The target is a bacterial bis(5'-nucleosyl)-tetraphosphatase (asymmetrical), or possibly one domain of it: MNKEFSAGAVIFKREGDKILFLVIYSKRNNIWSFPKGHLERGETEKQAALREIKEEVGLDNLQFVEGFIEKIRYDTVSKRLPFQGERIEKYVTYFLCEIKFQDIIVDGREIADYKFLPLDKAEQMIKFRNLTILLRRAYDFLQGM

The starting binder is an antibody Fv: VH: QVQLQESGPGLVKPSETLSLTCTVSGFSLSGYEWHWVRQAPGKGLEWLGVIDSRGIPLYNTPFTSRLTISVDTSKNQFSLKLSSVTAADTAVYYCARDDSDVVDHWGQGTLVTVSS VL: EIVLTQSPDFQSVTPKEKVTITCRASQSVFDQLHWYQQKPDQSPKLLIKHASELVSGIPSRFSGSGSGTDFTLTINSLEAEDAATYYCQQLIYSPSTFGQGTKLEIK

Modelled complex:
């Protein structure tokens, strides 16, 4: 089975003692999720995550949280060349990134909306089971810092 | 060959805690997710919850206040505790392996009866 | 919660017949729908994953189709050993859910 690789991040900011997670609305899937996209030739996973985050939500100056790297694997039908229409195994690597004072500018084509939410509200928006586990893992990691 | 084996008491009194362990052999817990599913006599399958290899659980909504799933990587086991049981909790309990969002292996199941 | 509704609930069938079982999801689960067979007093057994992928070791008389909300399990030329209850499952969304089951009996 052919493989496709993507990278993205769980992005958060701090407001006082509160942690707020960025969730974005994907037009393709009609669901709330985290920013991610396919790796391009010659990119590292971090480089791909940074590029996709800038493209989708306009963010630069992200601070990676050291030690958080989570990989999600699932089978799907590819929507991209060269494997379009074929079943592929998809790997998505998620980093954990802090931002401070930056405006969000959604791209409008793939991403239609965004919110910054505390854990309990972000969990209510995220419907995919694997992303719910990812979000809880990110929160637990931050609490153990 | 992958094997999952449920173990625990077959009879539990009402209001007490149902406790089960799944022993996994043939591979480690890492890289997979681990489910509990039950089936009341003559009824369909009911998903209880899942735990990842790092100990992060998700529970089915009706069980969030009563259910605890945990892992013990040193024993290659994961477990279920369901508190405050009633006769409605009488069922065959299955543990199961999840590989990339597909449940592909099941234990043989163990009947737990809740009775005075 | 994603509700999976199977049809029929029960079917009495003759060997060699073609049997069709449907599963309808209350919202799209894409191709992330799996089929299980459960014989009396046995654990469920995975037959079909991702709507249409036949699992290794499963007889080729079993096939699956569909995507989105409408899915079908087909048994071409039923064998007596196929008398069982069949379940569909999704686990792309939390909580994971099963259909209510379809029981096949041999006439």
């Amino acid at each position: 089975m052919n493989k496709e690789f993507s990278a993205g991040a769980v992005i958060f900011k701090r407001e006082g003692d509160k942690i707020l997670f960025l969730v974005i609305y994907s037009k393709r899937n009609n669901i709330w999720s985290f920013p991610k996209g396919h790796l391009e030739r010659g990119e590292t996973e971090k480089q791909a995550a940074l590029r996709e985050i800038k493209e989708e939500v306009g963010l630069d100056n992200l601070q990676f949280v050291e030690g958080f790297i989570e990989k999600i694997r699932y089978d799907t039908v590819s929507k991209r060349l060269p494997f379009q229409g074929e079943r592929i195994e998809k790997y998505v690597t998620y980093f954990l990134c802090e931002i401070k004072f930056q405006d969000i500018i959604v791209d409008g084509r793939e991403i239609a909306d965004y919110k910054f939410l505390p854990l309990d509200k972000a969990e209510q928006m995220i419907k995919f089971r694997n992303l719910t586990i990812l979000l809880r893992r990110a929160y637990d990691f931050l609490q153990g810092m | 060959q992958v094997q999952l084996q449920e173990s625990g008491p077959g009879l539990v009194k009402p209001s007490e805690t149902l406790s089960l362990t799944c022993t996994v052999s043939g591979f480690s817990l890492s890289g997979y997710e681990w489910h509990w599913v039950r089936q009341a006599p003559g009824k369909g399958l009911e998903w209880l919850g899942v735990i990842d290899s790092r100990g992060i659980p998700l529970y089915n909504t009706p069980f969030t206040s009563r259910l605890t799933i945990s892992v013990d990587t040193s024993k290659n086991q994961f477990s279920l505790k369901l508190s405050s049981v009633t006769a409605a909790d009488t069922a065959v309990y299955y543990c199961a392996r999840d590989d990339s969002d597909v449940v592909d292996h099941w234990g043989q199941g163990t009947l737990v009866t809740v009775s005075s | 919660e994603i509700v999976l509704t199977q049809s029929p609930d029960f079917q009495s069938v003759t060997p060699k017949e073609k049997v069709t079982i449907t599963c309808r999801a209350s919202q799209s689960v894409f191709d992330q729908l799996h089929w299980y067979q459960q014989k009396p007093d046995q654990s469920p057994k995975l037959l079909i994953k991702h709507a249409s992928e036949l699992v290794s070791g499963i007889p080729s008389r079993f096939s699956g189709s569909g995507s989105g909300t409408d899915f079908t399990l087909t048994i071409n030329s039923l064998e007596a050993e196929d008398a069982a209850t069949y379940y569909c499952q999704q686990l792309i969304y939390s909580p994971s859910t099963f259909g209510q089951g379809t029981k096949l009996e041999i006439k």

The site spans a target helix bearing Arg129, Ile133, Arg136 and Arg137, the preceding loop residues Lys127 and Phe128, and strand residues including Glu70, Arg73, Asp75 and Arg87. Binder residues are marked VH or VL, and unmarked residues belong to the target. Numbering is sequential along each chain. All structures and binding effects described here are computed predictions, not measurements.

Design 1 combines VH p.Gly31Ile with VL p.Leu91Lys, and predicted binding is greatly reduced. In the starting Fv, VH Gly31 in CDR-H1 only grazes Arg73, while the backbone of VL Leu91 in CDR-L3 hydrogen-bonds to Arg129. The variant cannot be placed reliably on the target. A lysine near Arg129 may be repelled, or isoleucine may not fit where glycine does, but the effects cannot be separated. The starting Fv remains the working design.

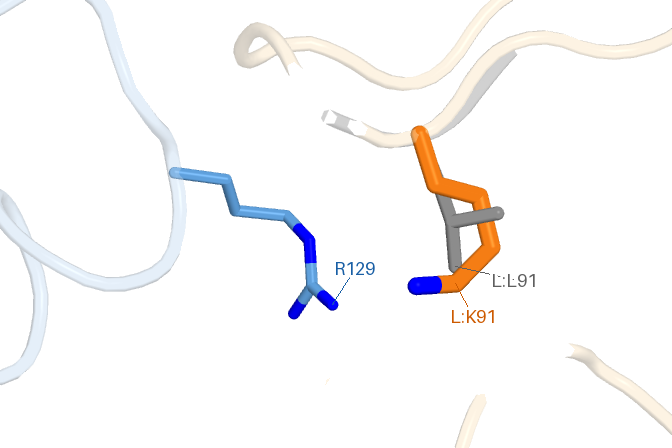
VL p.Leu91Lys is laid onto the earlier pose beside Arg129, with the old side chain gray, the new one orange and the target blue. In every panel, a dashed line is a polar contact in that particular model; the text follows the consensus of the predictions, so the two can differ.

With VH p.Asp101Asn in design 2, predicted binding is improved. This CDR-H3 residue exchanges a salt bridge to Arg129 for a hydrogen bond. VH Glu33 and VH Asp98 also pair with that arginine, so a neutral amide may ease the crowding of negative charge while preserving a polar contact. This becomes the working design.

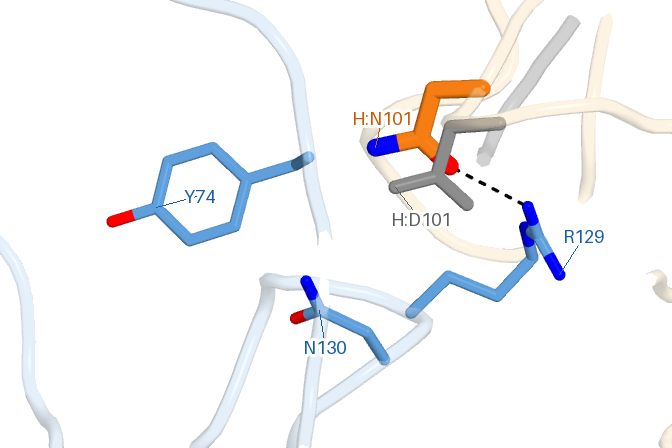
VH p.Asp101Asn is shown with target Tyr74, Arg129 and Asn130.

Design 3, VH p.Asp98Glu, leaves predicted binding essentially unchanged. Either acid at this CDR-H3 position forms a salt bridge with Arg129, suggesting that the extra methylene is accommodated without adding anything useful. The mutation is not kept.

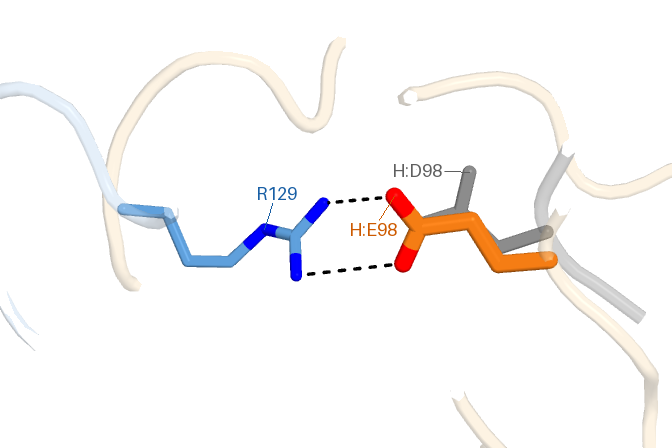
VH p.Asp98Glu is shown beside target Arg129.

Design 4 carries VH p.Tyr32Ile and is comparable to the working design by the score. Neither side chain at this CDR-H1 position makes a persistent contact with the target, which probably explains why losing the ring matters little. VH Tyr32 stays.

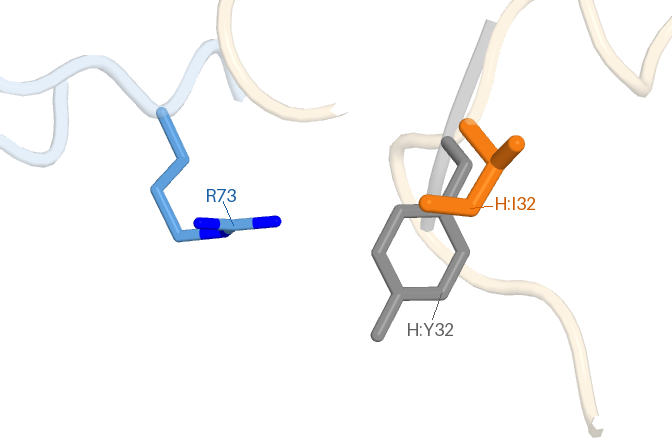
VH p.Tyr32Ile appears with target Arg73.

In design 5, VL p.Gln27Tyr, predicted binding is again about the same. The CDR-L1 glutamine only brushes Lys127, whereas tyrosine hydrogen-bonds to the backbone of target Asn30. Elsewhere, VH Ile56 loses its packing against Arg137, so gain and loss may offset each other. The working design keeps glutamine.

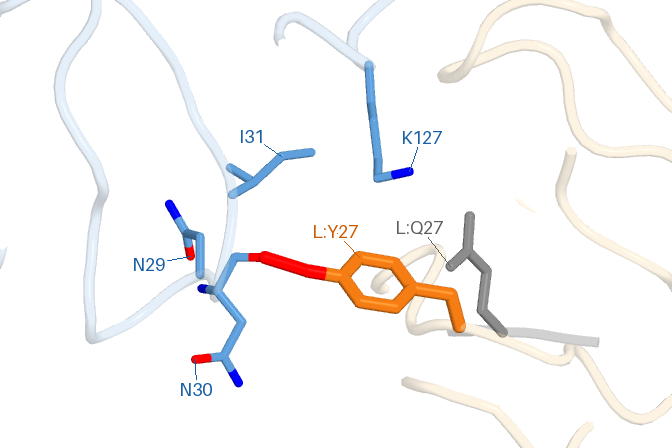
VL p.Gln27Tyr is drawn with target Asn29, Asn30, Ile31 and Lys127.

Design 6 pairs VH p.Pro57Thr with VL p.Glu53Thr and is superior by the score. VH position 57, in CDR-H2, hydrogen-bonds to Arg136 through its backbone both before and after. VL Glu53, in CDR-L2, forms a salt bridge with Arg87 in the working design, while threonine scarcely reaches that residue. These contacts do not explain the gain. Replacing proline may relax the loop, or removing the acid may relieve repulsion from Asp75, which lies close to it in the starting complex. Neither mutation can be credited alone, and both are carried forward.

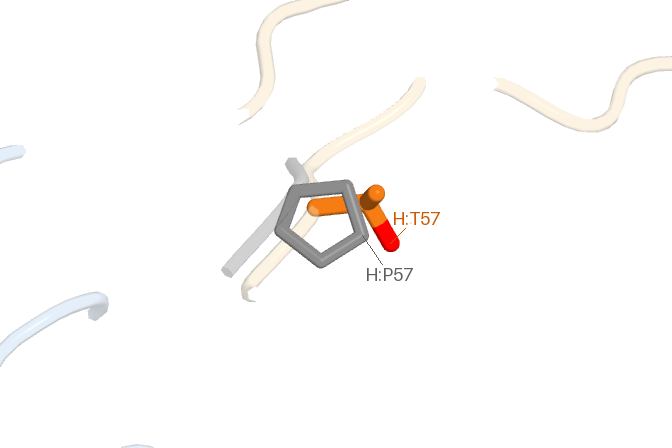
VH p.Pro57Thr is shown with no target residue near enough to draw.

VL p.Leu91Ala, in design 7, makes no clear difference to predicted binding. The backbone hydrogen bond to Arg129 survives, and VH His35 gains a hydrogen bond to the same arginine. The bulk of leucine thus appears dispensable, but the mutation is not adopted.

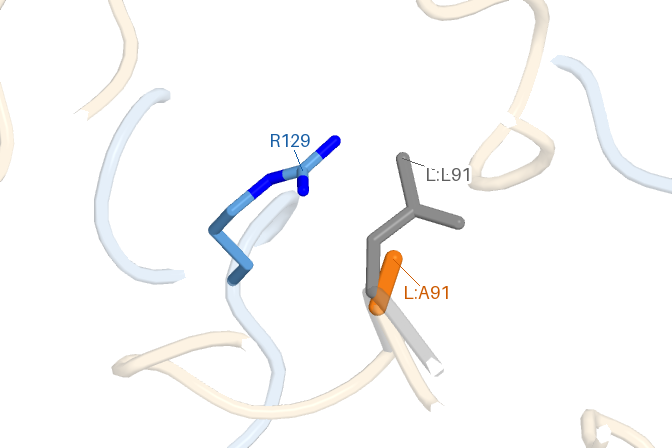
VL p.Leu91Ala is shown next to target Arg129.

Design 8 introduces VL p.Leu91Asn, and predicted binding is effectively unchanged. Asparagine retains the backbone hydrogen bond to Arg129 and adds one from its side chain. The new bond may only repay the cost of removing water from the amide. VL Leu91 remains in the working design.

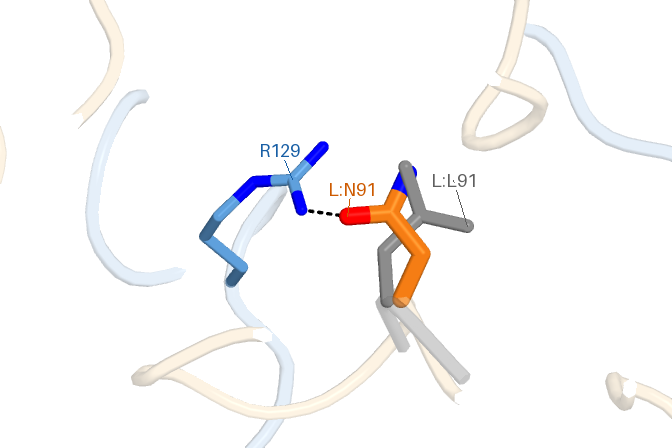
VL p.Leu91Asn appears alongside target Arg129.

Design 9, with VH p.Leu58Asn and VH p.Asn101Phe, is far inferior by the score. In the working design, VH Leu58 in CDR-H2 rests against Arg129, Thr132, Ile133 and Arg136, and VH Asn101 hydrogen-bonds to Arg129. No dependable arrangement of the complex emerges for the variant, so its contacts are unknown. Loss of nonpolar packing on the helix and a bulky ring in a polar site are both plausible causes. Both mutations are discarded.

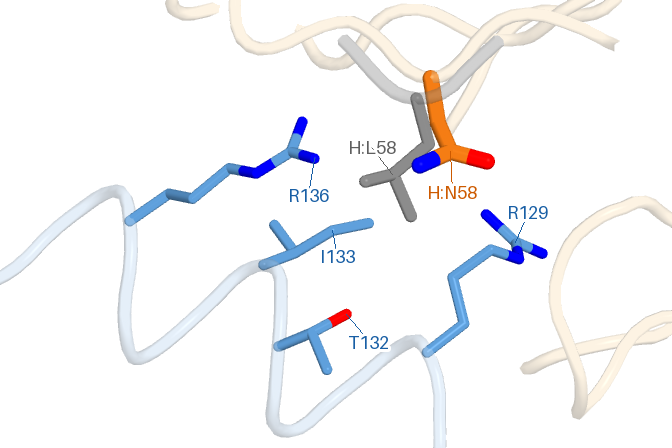
VH p.Leu58Asn is drawn with target Arg129, Thr132, Ile133 and Arg136.

For design 10, VH p.Ile56Tyr, predicted binding is about level with the working design. Tyrosine at this CDR-H2 position preserves the packing on Ile133, Arg136 and Arg137, and extends to Asp140, which it both touches and hydrogen-bonds. There seems to be room for a ring, but the added reach brings no evident benefit, and isoleucine is retained.

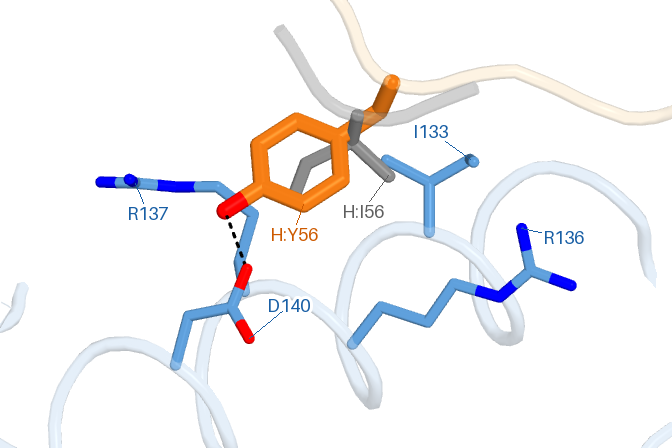
VH p.Ile56Tyr is shown with target Ile133, Arg136, Arg137 and Asp140.

Design 11 contains VL p.Ser94Tyr and leaves predicted binding much as it was. Both residues at this CDR-L3 position lie against Arg129, and the variant adds a main-chain hydrogen bond to the backbone of Lys127. That bond does not use the ring, which may contribute little beyond what serine provides. The mutation is set aside.

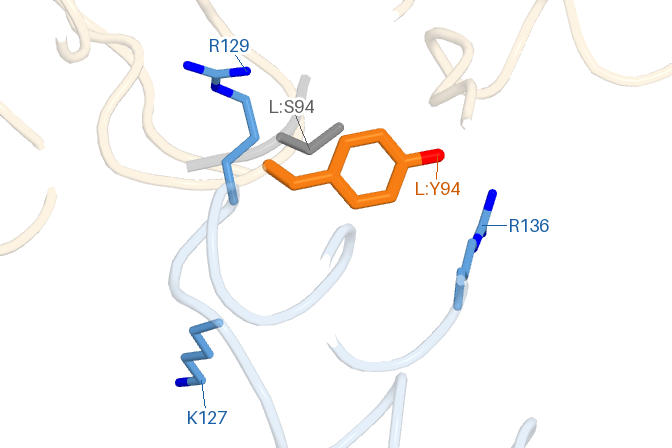
VL p.Ser94Tyr appears with target Lys127, Arg129 and Arg136.

Design 12, VH p.Leu58Ile, is neither clearly superior nor inferior by the score. Isoleucine keeps the packing on Thr132 and Ile133 but gives up that on Arg129 and Arg136. Nonpolar contact with Thr132 and Ile133 may therefore be sufficient here. The working design keeps leucine.

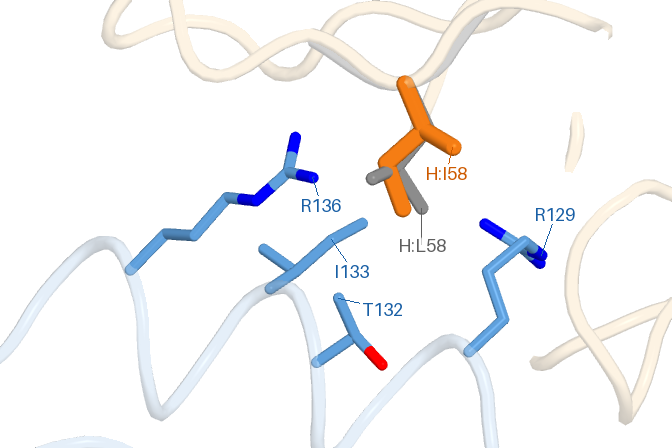
VH p.Leu58Ile is shown against target Arg129, Thr132, Ile133 and Arg136.

Design 13 joins VL p.Gln32Glu to the reversion VL p.Thr53Glu, and predicted binding is reduced. VL Gln32 in CDR-L1 hydrogen-bonds to the backbone of Asp75, whereas glutamate makes only glancing contact with Asp75 and Arg87. VL Glu53 regains the salt bridge to Arg87 that threonine lacks. Replacing a hydrogen-bond donor with an acid near Asp75 is a plausible cause, although the reversion may also contribute. Neither mutation is kept.

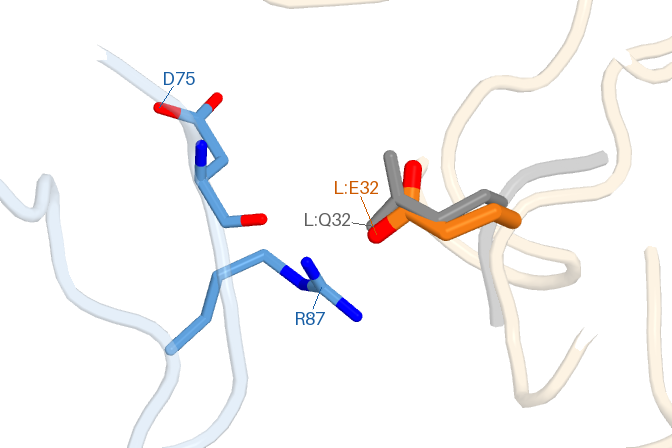
VL p.Gln32Glu is drawn with target Asp75 and Arg87.

In design 14, VH p.Glu33Tyr, predicted binding is improved. The CDR-H1 salt bridge to Arg129 gives way to tyrosine packing against Arg129, Asn130 and Ile133. Nearby contacts also shift: the VH Gly31 backbone gains a hydrogen bond to Arg73, VH Ser100 settles against Tyr74, and VH Asn101 gains a hydrogen bond to Asn130, while the VL Leu91 backbone loses its bond to Arg129. With VH Asp98 still pairing with the arginine, a ring covering the helix is probably worth more than another acid. The mutation joins the working design.

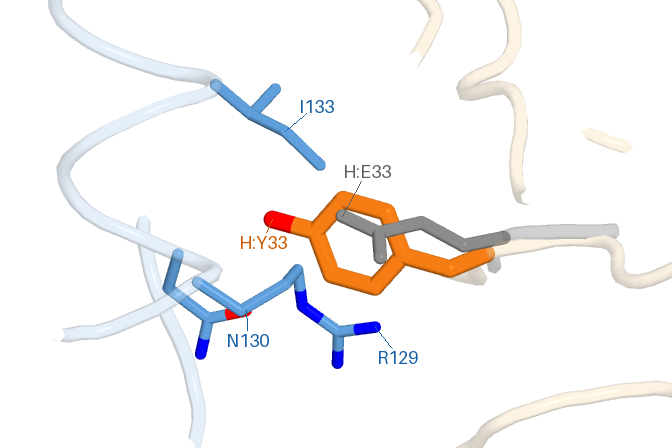
VH p.Glu33Tyr is shown with target Arg129, Asn130 and Ile133.

Design 14 is the best overall, with a confidently modelled interface and greatly improved predicted binding relative to the start. It carries VH p.Glu33Tyr, VH p.Pro57Thr, VH p.Asp101Asn and VL p.Glu53Thr: VH: QVQLQESGPGLVKPSETLSLTCTVSGFSLSGYYWHWVRQAPGKGLEWLGVIDSRGITLYNTPFTSRLTISVDTSKNQFSLKLSSVTAADTAVYYCARDDSNVVDHWGQGTLVTVSS VL: EIVLTQSPDFQSVTPKEKVTITCRASQSVFDQLHWYQQKPDQSPKLLIKHASTLVSGIPSRFSGSGSGTDFTLTINSLEAEDAATYYCQQLIYSPSTFGQGTKLEIK

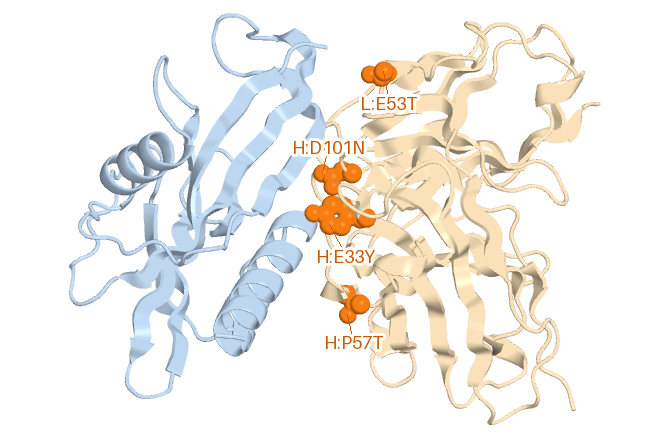
The whole final complex is shown with the target pale blue, the binder pale orange and the side chains that differ from the start as orange spheres.

The predictions favor a binder that surrounds Arg129 with mixed chemistry: an acid at VH 98, a neutral amide at VH 101 and an aromatic ring at VH 33. Although the site is rich in arginine, every improvement in predicted binding involves removing an acid that forms a salt bridge. Along the helix, the favored models use hydrophobic packing, with isoleucine or tyrosine at VH 56 and leucine or isoleucine at VH 58. Near Asp75 they retain glutamine at VL 32, and threonines at VH 57 and VL 53 are favored as a pair.

The rest of the modelled interface includes salt bridges from VH Arg54 to Glu70, VH Asp99 to Arg73 and VL Asp31 to Arg87, hydrogen bonds from VH Ser100 and VL His50, and packing of VL Phe30, VL Ile92 and VL Tyr93 around Phe128. These positions are untested by mutation. Added hydrogen bonds from VH 56 or VL 27, 91 or 94 bring no clear computed gain. The predictions disfavor isoleucine at VH 31 with lysine at VL 91, asparagine at VH 58 with phenylalanine at VH 101, and glutamates at both VL 32 and VL 53, each judged only as a combination.